# Fitting a minibinder to a Citrobacter fimbrial usher

A tyrosine on a beta strand lay at the heart of the site, between a glycine-rich strand and a loop bearing another tyrosine. The target was a putative fimbrial usher protein from Citrobacter, possibly a single domain of it, and the binder was a 64-residue helical miniprotein. All structures and binding effects here are model predictions, not experimental findings.

Target: MFETFSGRNYLVNAVIPGNIAPPVGAIVRDAKGRNQGLVGLHGALYASGVEDNSRLEVRWGSHTNEHCFIQMPDNHHQPVKKIGYTQITAQCVGS

Starting binder: NDPEEELFVEDGLIFLGEPKDPEKRREREKFLRDLYREMYKENGGKVDMLEFLREALKRFLAMQ

In binder helix 1, Leu7, Asp11 and Ile14 met target Ile83, Tyr85 and Leu11, respectively. Binder Phe15 lay across target Leu38, Val39, Gly40 and Tyr46, with a backbone hydrogen bond to target Leu41. Helix 3 added Met49, Leu50 and Leu53 around target Tyr46, with Leu57 and Phe60 farther along. Each mutant was made from the incumbent, the best design so far, and compared with it. All mutations were in the binder.

## The two contact helices

Asp2Asn, Ile14Lys and Arg28Met left predicted affinity about the same. Lys14 kept the isoleucine's contact with target Leu11 and added hydrogen bonds to target Tyr85 and Gln87, with no evident net benefit. Positions 2 and 28 made no lasting target contact.

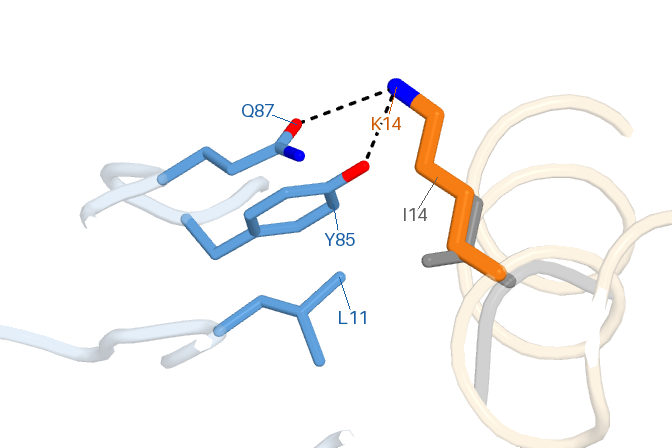
Ile14Lys beside target Leu11, Tyr85 and Gln87, with the old side chain gray, the new one orange and target residues blue. In every panel, a dashed line is a polar contact in that particular model; the text goes by what most predictions agree on, which may be fewer bonds.

Asp11Trp, Gly17Ser and Leu50Ile together were neutral in the prediction. Trp11 extended beyond target Tyr85 to Tyr10, Leu11 and Tyr46, while Ser17 hydrogen-bonded to target His42. Ile50 preserved the leucine's contacts with target Gln36, Gly37 and Tyr46. Binder Phe60 lost target Leu41, perhaps offsetting the gains.

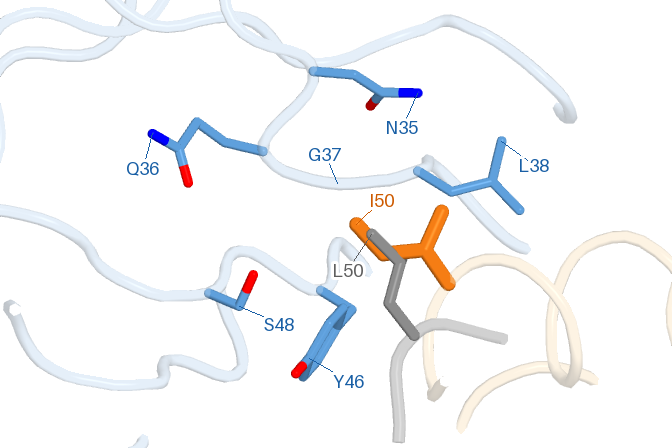
Leu50Ile near target Gln36, Gly37 and Tyr46.

The mutant with Ile14Lys, Leu57Ala and Leu61Ala was inferior by the score. It could not be placed reliably on the target. Leu57 had covered target Val24 and Leu38, and Leu61 had grazed Val24. Since Lys14 had been tolerated earlier, the loss of this hydrophobic cover was the likelier cause.

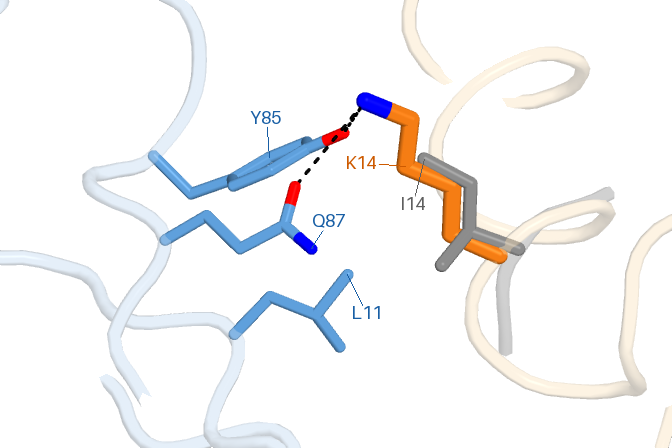
Ile14Lys with target Leu11, Tyr85 and Gln87.

Glu4Asp, Leu50Val and Leu57Phe were expected to reduce affinity. The binding mode again became uncertain. Position 4 had lain outside the interface, so suspicion fell on a shorter side chain over target Gly37 or a bulkier one against target Val24 and Leu38.

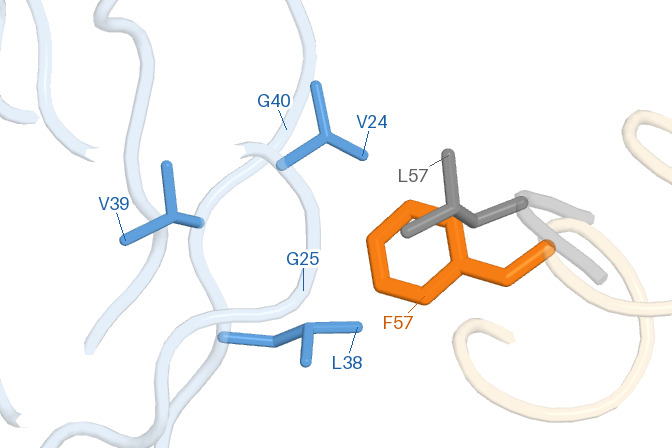
Leu57Phe, overlaid on the incumbent's pose, near target Val24 and Leu38.

With Leu16Phe, Leu50Phe and Arg54Asn, the predicted effect was negative. No dependable complex emerged. Leu16 and Arg54 had only brushed target Leu41 and Leu38, whereas Leu50 had rested on the strand at target Gly37, where a rigid ring may have fitted poorly.

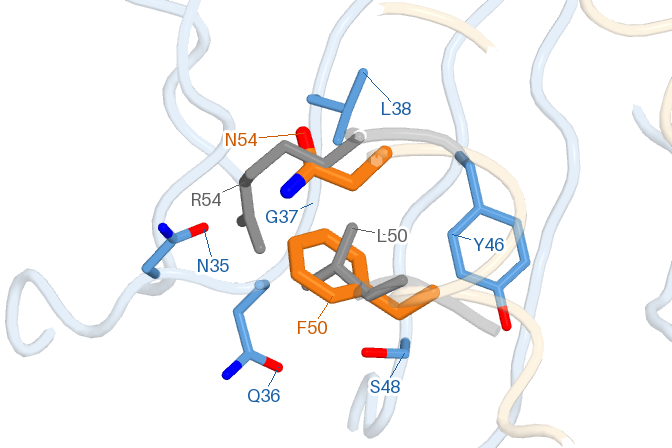
Leu50Phe and Arg54Asn near target Gly37, Leu38 and Tyr46.

## Helix 1 and the target's Tyr85 loop

Leu7Glu with Asp11Val gave much higher predicted affinity, and this mutant became the incumbent. Where Leu7 had touched target Ile83, Glu7 lay against target Gly84 and Tyr85 and hydrogen-bonded to the Gly84 backbone. Val11 kept the aspartate's contact with target Tyr85 and added Leu11 and Tyr46. Binder Glu10 also gained a hydrogen bond to Tyr85. The pair plausibly put a carboxylate beside exposed backbone and removed another from a hydrophobic patch, though neither mutation was tested alone.

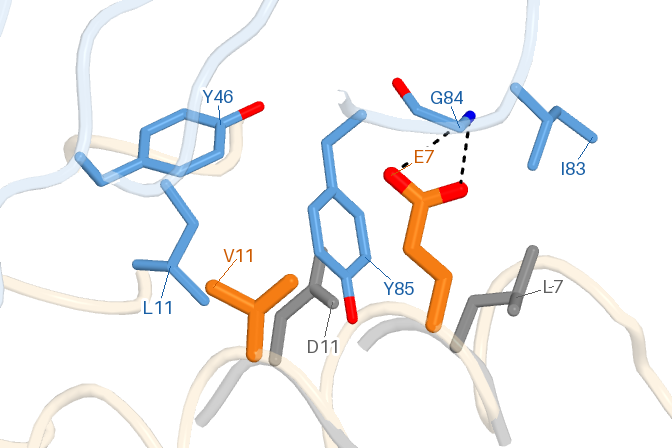
Asp11Val and Leu7Glu among target Leu11, Tyr46, Gly84 and Tyr85.

Glu7Asp with Phe15Ile came out behind in the prediction. Aspartate, one methylene shorter, hardly reached the loop and lost the bond to target Gly84. Ile15 kept the backbone bond to target Leu41 but traded Leu38, Val39, Gly40 and Tyr46 for Leu11, Ala44 and Leu45. Either shift could have been costly.

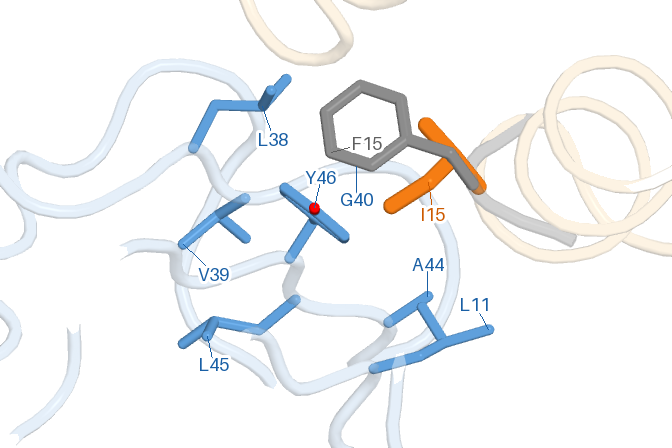
Phe15Ile between target Leu11, Leu38, Gly40 and Tyr46.

Val11Arg and Arg54Val were expected to reduce affinity sharply. The model found no convincing placement. Val11 had nestled among target Leu11, Tyr46 and Tyr85, probably a poor home for a long, charged side chain. Arg54 had by then settled against target Leu38, so its replacement may also have mattered.

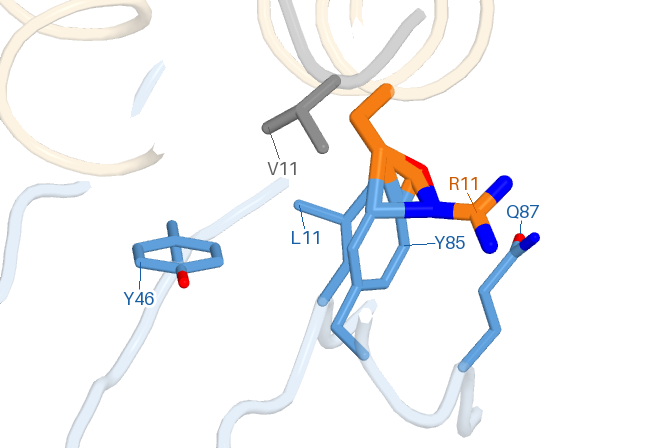
Val11Arg with target Leu11, Tyr46 and Tyr85.

## The rim near target Gln87

Ile14Lys with Lys41Ala came out level in the prediction and was not kept. Lys14 retained target Leu11 and added packing and a hydrogen bond with target Gln87. Binder position 41 stayed clear of the interface.

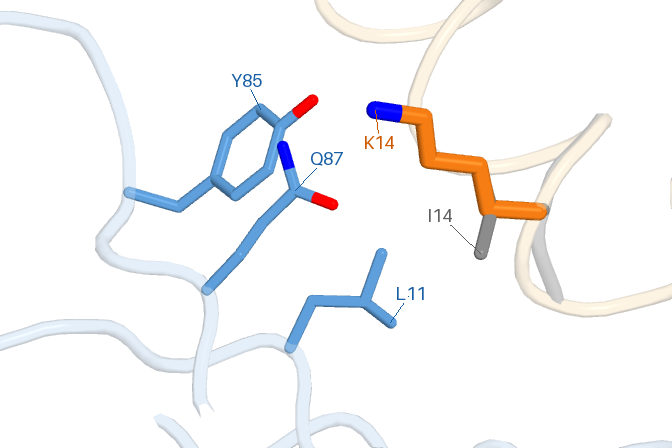
Ile14Lys near target Leu11, Tyr85 and Gln87.

Ile14Lys, Tyr40Lys and Asp48Val were superior by the score, and all were carried into the new incumbent. Lys14 rested on target Leu11 and Gln87, this time without a hydrogen bond, while binder positions 40 and 48 made no stable target contact. The contacts did not explain the gain. Because Lys14 had appeared in neutral mutants, an indirect effect of the other mutations was possible.

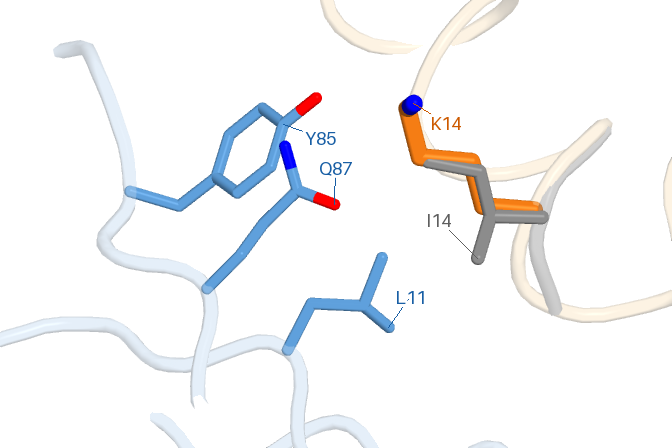
Ile14Lys alongside target Leu11, Tyr85 and Gln87.

## The surface around target Tyr46

Predicted affinity was lower with Leu53Ile and Arg54Met. Ile53 kept target Tyr46 and added Leu38, Met54 stayed on Leu38, and binder Lys14 gained a hydrogen bond to target Gln87. The contacts offered no clear reason, although beta-branched isoleucine generally suits a helix less well than leucine.

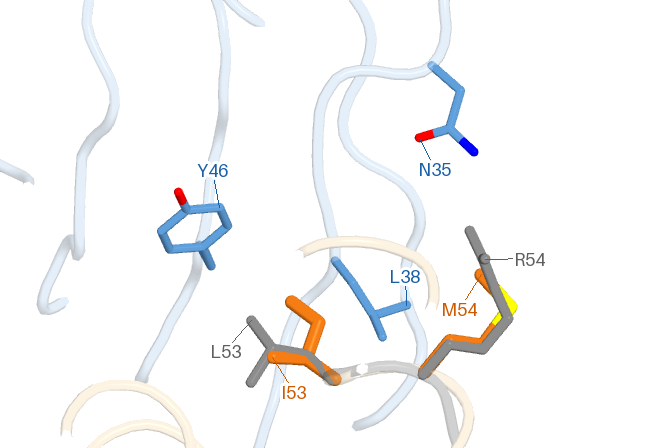
Leu53Ile and Arg54Met near target Leu38 and Tyr46.

Glu7Tyr, Lys14Arg and Leu50Ala fell far behind in the prediction. Tyr7 kept the loop contacts and added hydrogen bonds to target Asn9 and Tyr46, while Arg14 bonded to target Tyr85 and Gln87. Ala50, however, gave up target Gln36, Gly37 and Tyr46, and binder Arg54 left target Leu38. The new polar contacts apparently could not make up for that lost packing.

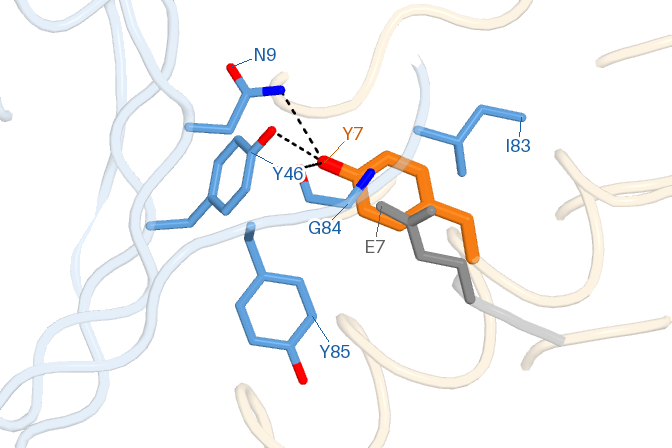
Glu7Tyr with target Asn9, Tyr46, Gly84 and Tyr85.

The predicted effect of Glu10Ala with Leu16Ile was negative. Binder Glu10 had both leaned on and hydrogen-bonded to target Tyr85, which alanine scarcely reached. Position 16 remained marginal, making the lost glutamate the more plausible cause.

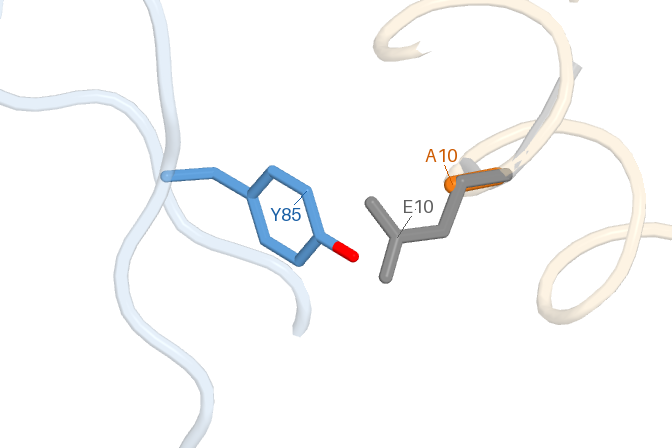
Glu10Ala beside target Tyr85.

Leu50Val with Leu61Met was about equal by the score, so the incumbent stayed. Val50 lost target Gln36 but held Gly37 and Tyr46, and Met61 only skimmed target Leu41. Valine's tolerance here suggested that Leu57Phe had been the larger problem in the earlier Val50 mutant.

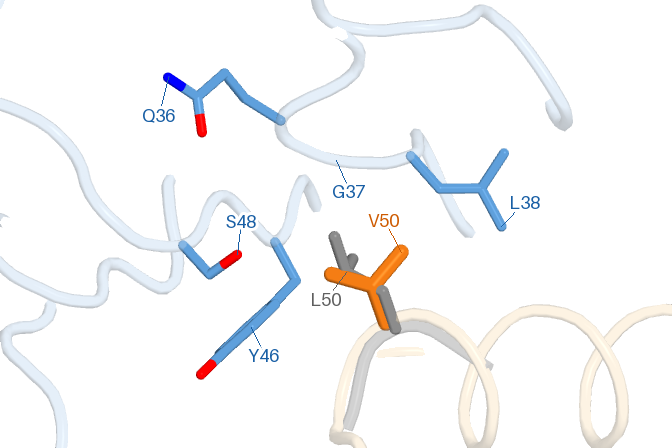
Leu50Val near target Gln36, Gly37 and Tyr46.

Leu53Tyr and Arg54Tyr were expected to reduce affinity. The rings met the same partners as their predecessors, target Tyr46 and Leu38, respectively. Binder Leu57 gained target Leu38, while binder Lys14 lost target Gln87. The added bulk may have nudged the binder, but the cause was unclear.

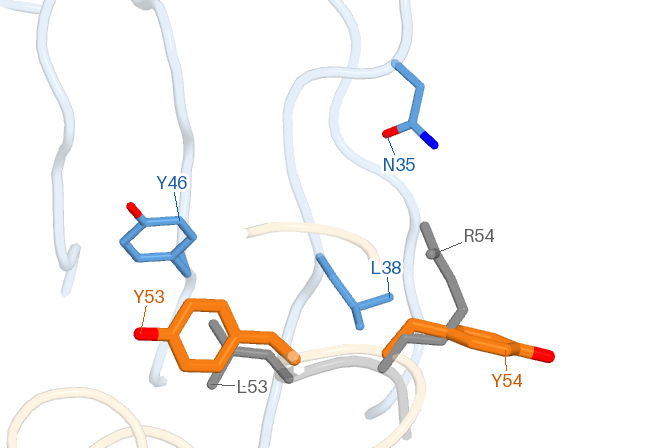
Leu53Tyr and Arg54Tyr against target Leu38 and Tyr46.

The combination of Glu7Tyr, Lys14Asn and Phe15Met was inferior by the score. Tyr7 again bonded to target Asn9, Tyr46 and Gly84, and Met15 kept the phenylalanine's partners while adding target Leu11, Ala44 and Leu45. Asn14 lost target Gln87, and binder Arg54 lost target Leu38. Flexible methionine may have covered the strand less snugly than a flat ring, though its effect was not isolated.

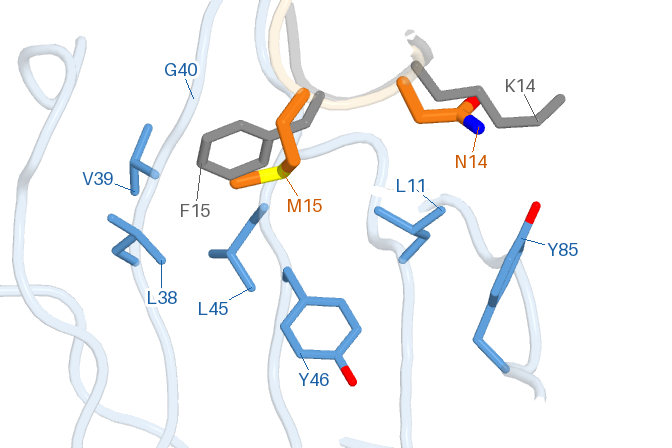
Phe15Met and Lys14Asn near target Leu11, Leu38, Gly40 and Tyr46.

Predicted affinity was far lower with Glu7Lys, Leu16Phe and Leu50Phe. Lys7 kept only target Ile83, losing the Gly84 bond, as might be expected if the loop's backbone needed an acceptor. Phe50 shifted from target Gln36 and Tyr46 toward Leu38, which binder Arg54 no longer touched. Phe16 reached target Leu41, but evidently did not compensate.

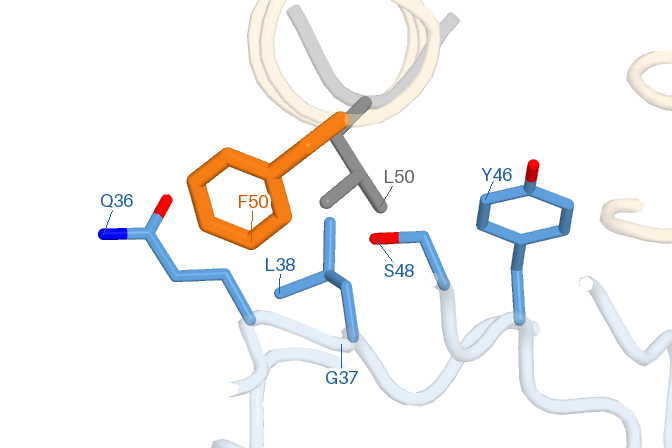
Leu50Phe with target Gly37, Leu38 and Tyr46.

Leu50Arg with Leu61Val came out behind in the prediction. Arg50 retained target Gln36 and Gly37 and hydrogen-bonded to target Ser48, but abandoned Tyr46. Val61 lost an already faint contact. Exchanging packing on the tyrosine for a polar bond was probably a poor trade.

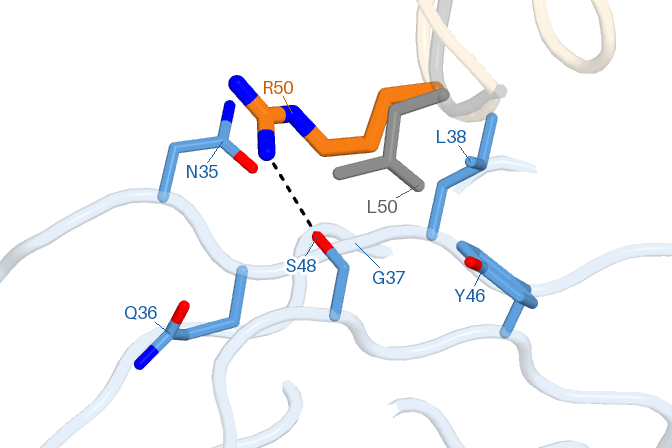
Leu50Arg near target Gly37, Tyr46 and Ser48.

## The whole interface

The best design carried Leu7Glu, Asp11Val, Ile14Lys, Tyr40Lys and Asp48Val. It was far superior to the start by the score, and its interface was predicted with confidence.

Final binder: NDPEEEEFVEVGLKFLGEPKDPEKRREREKFLRDLYREMKKENGGKVVMLEFLREALKRFLAMQ

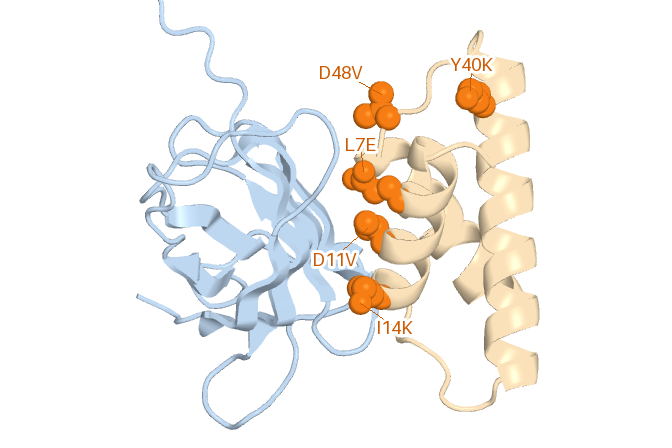
The final complex, with the target pale blue, the binder pale orange and side chains that differ from the start as orange spheres.

The predictions favored a hydrophobic core around target Tyr46, edged by hydrogen bonds to the Gly84 and Tyr85 loop. Because mutations came in groups, individual preferences remained inferences. On binder helix 1, they pointed to glutamates at 7 and 10 for the loop, a compact nonpolar valine at 11, and phenylalanine at 15 across the strand. Position 14 accepted isoleucine or lysine.

On binder helix 3, the predictions favored a medium aliphatic residue at 50 covering target Gly37 and Tyr46, leucines at 53 and 57, and arginine at 54 against target Leu38. Met49 and Phe60 completed the interface but were never varied. The changes to avoid were aspartate, lysine or tyrosine at 7, alanine at 10, charge at 11, alanine, phenylalanine or arginine at 50, and alanine or phenylalanine at 57. Extra hydrogen bonds did not rescue predicted affinity when packing on target Tyr46 was lost at position 50.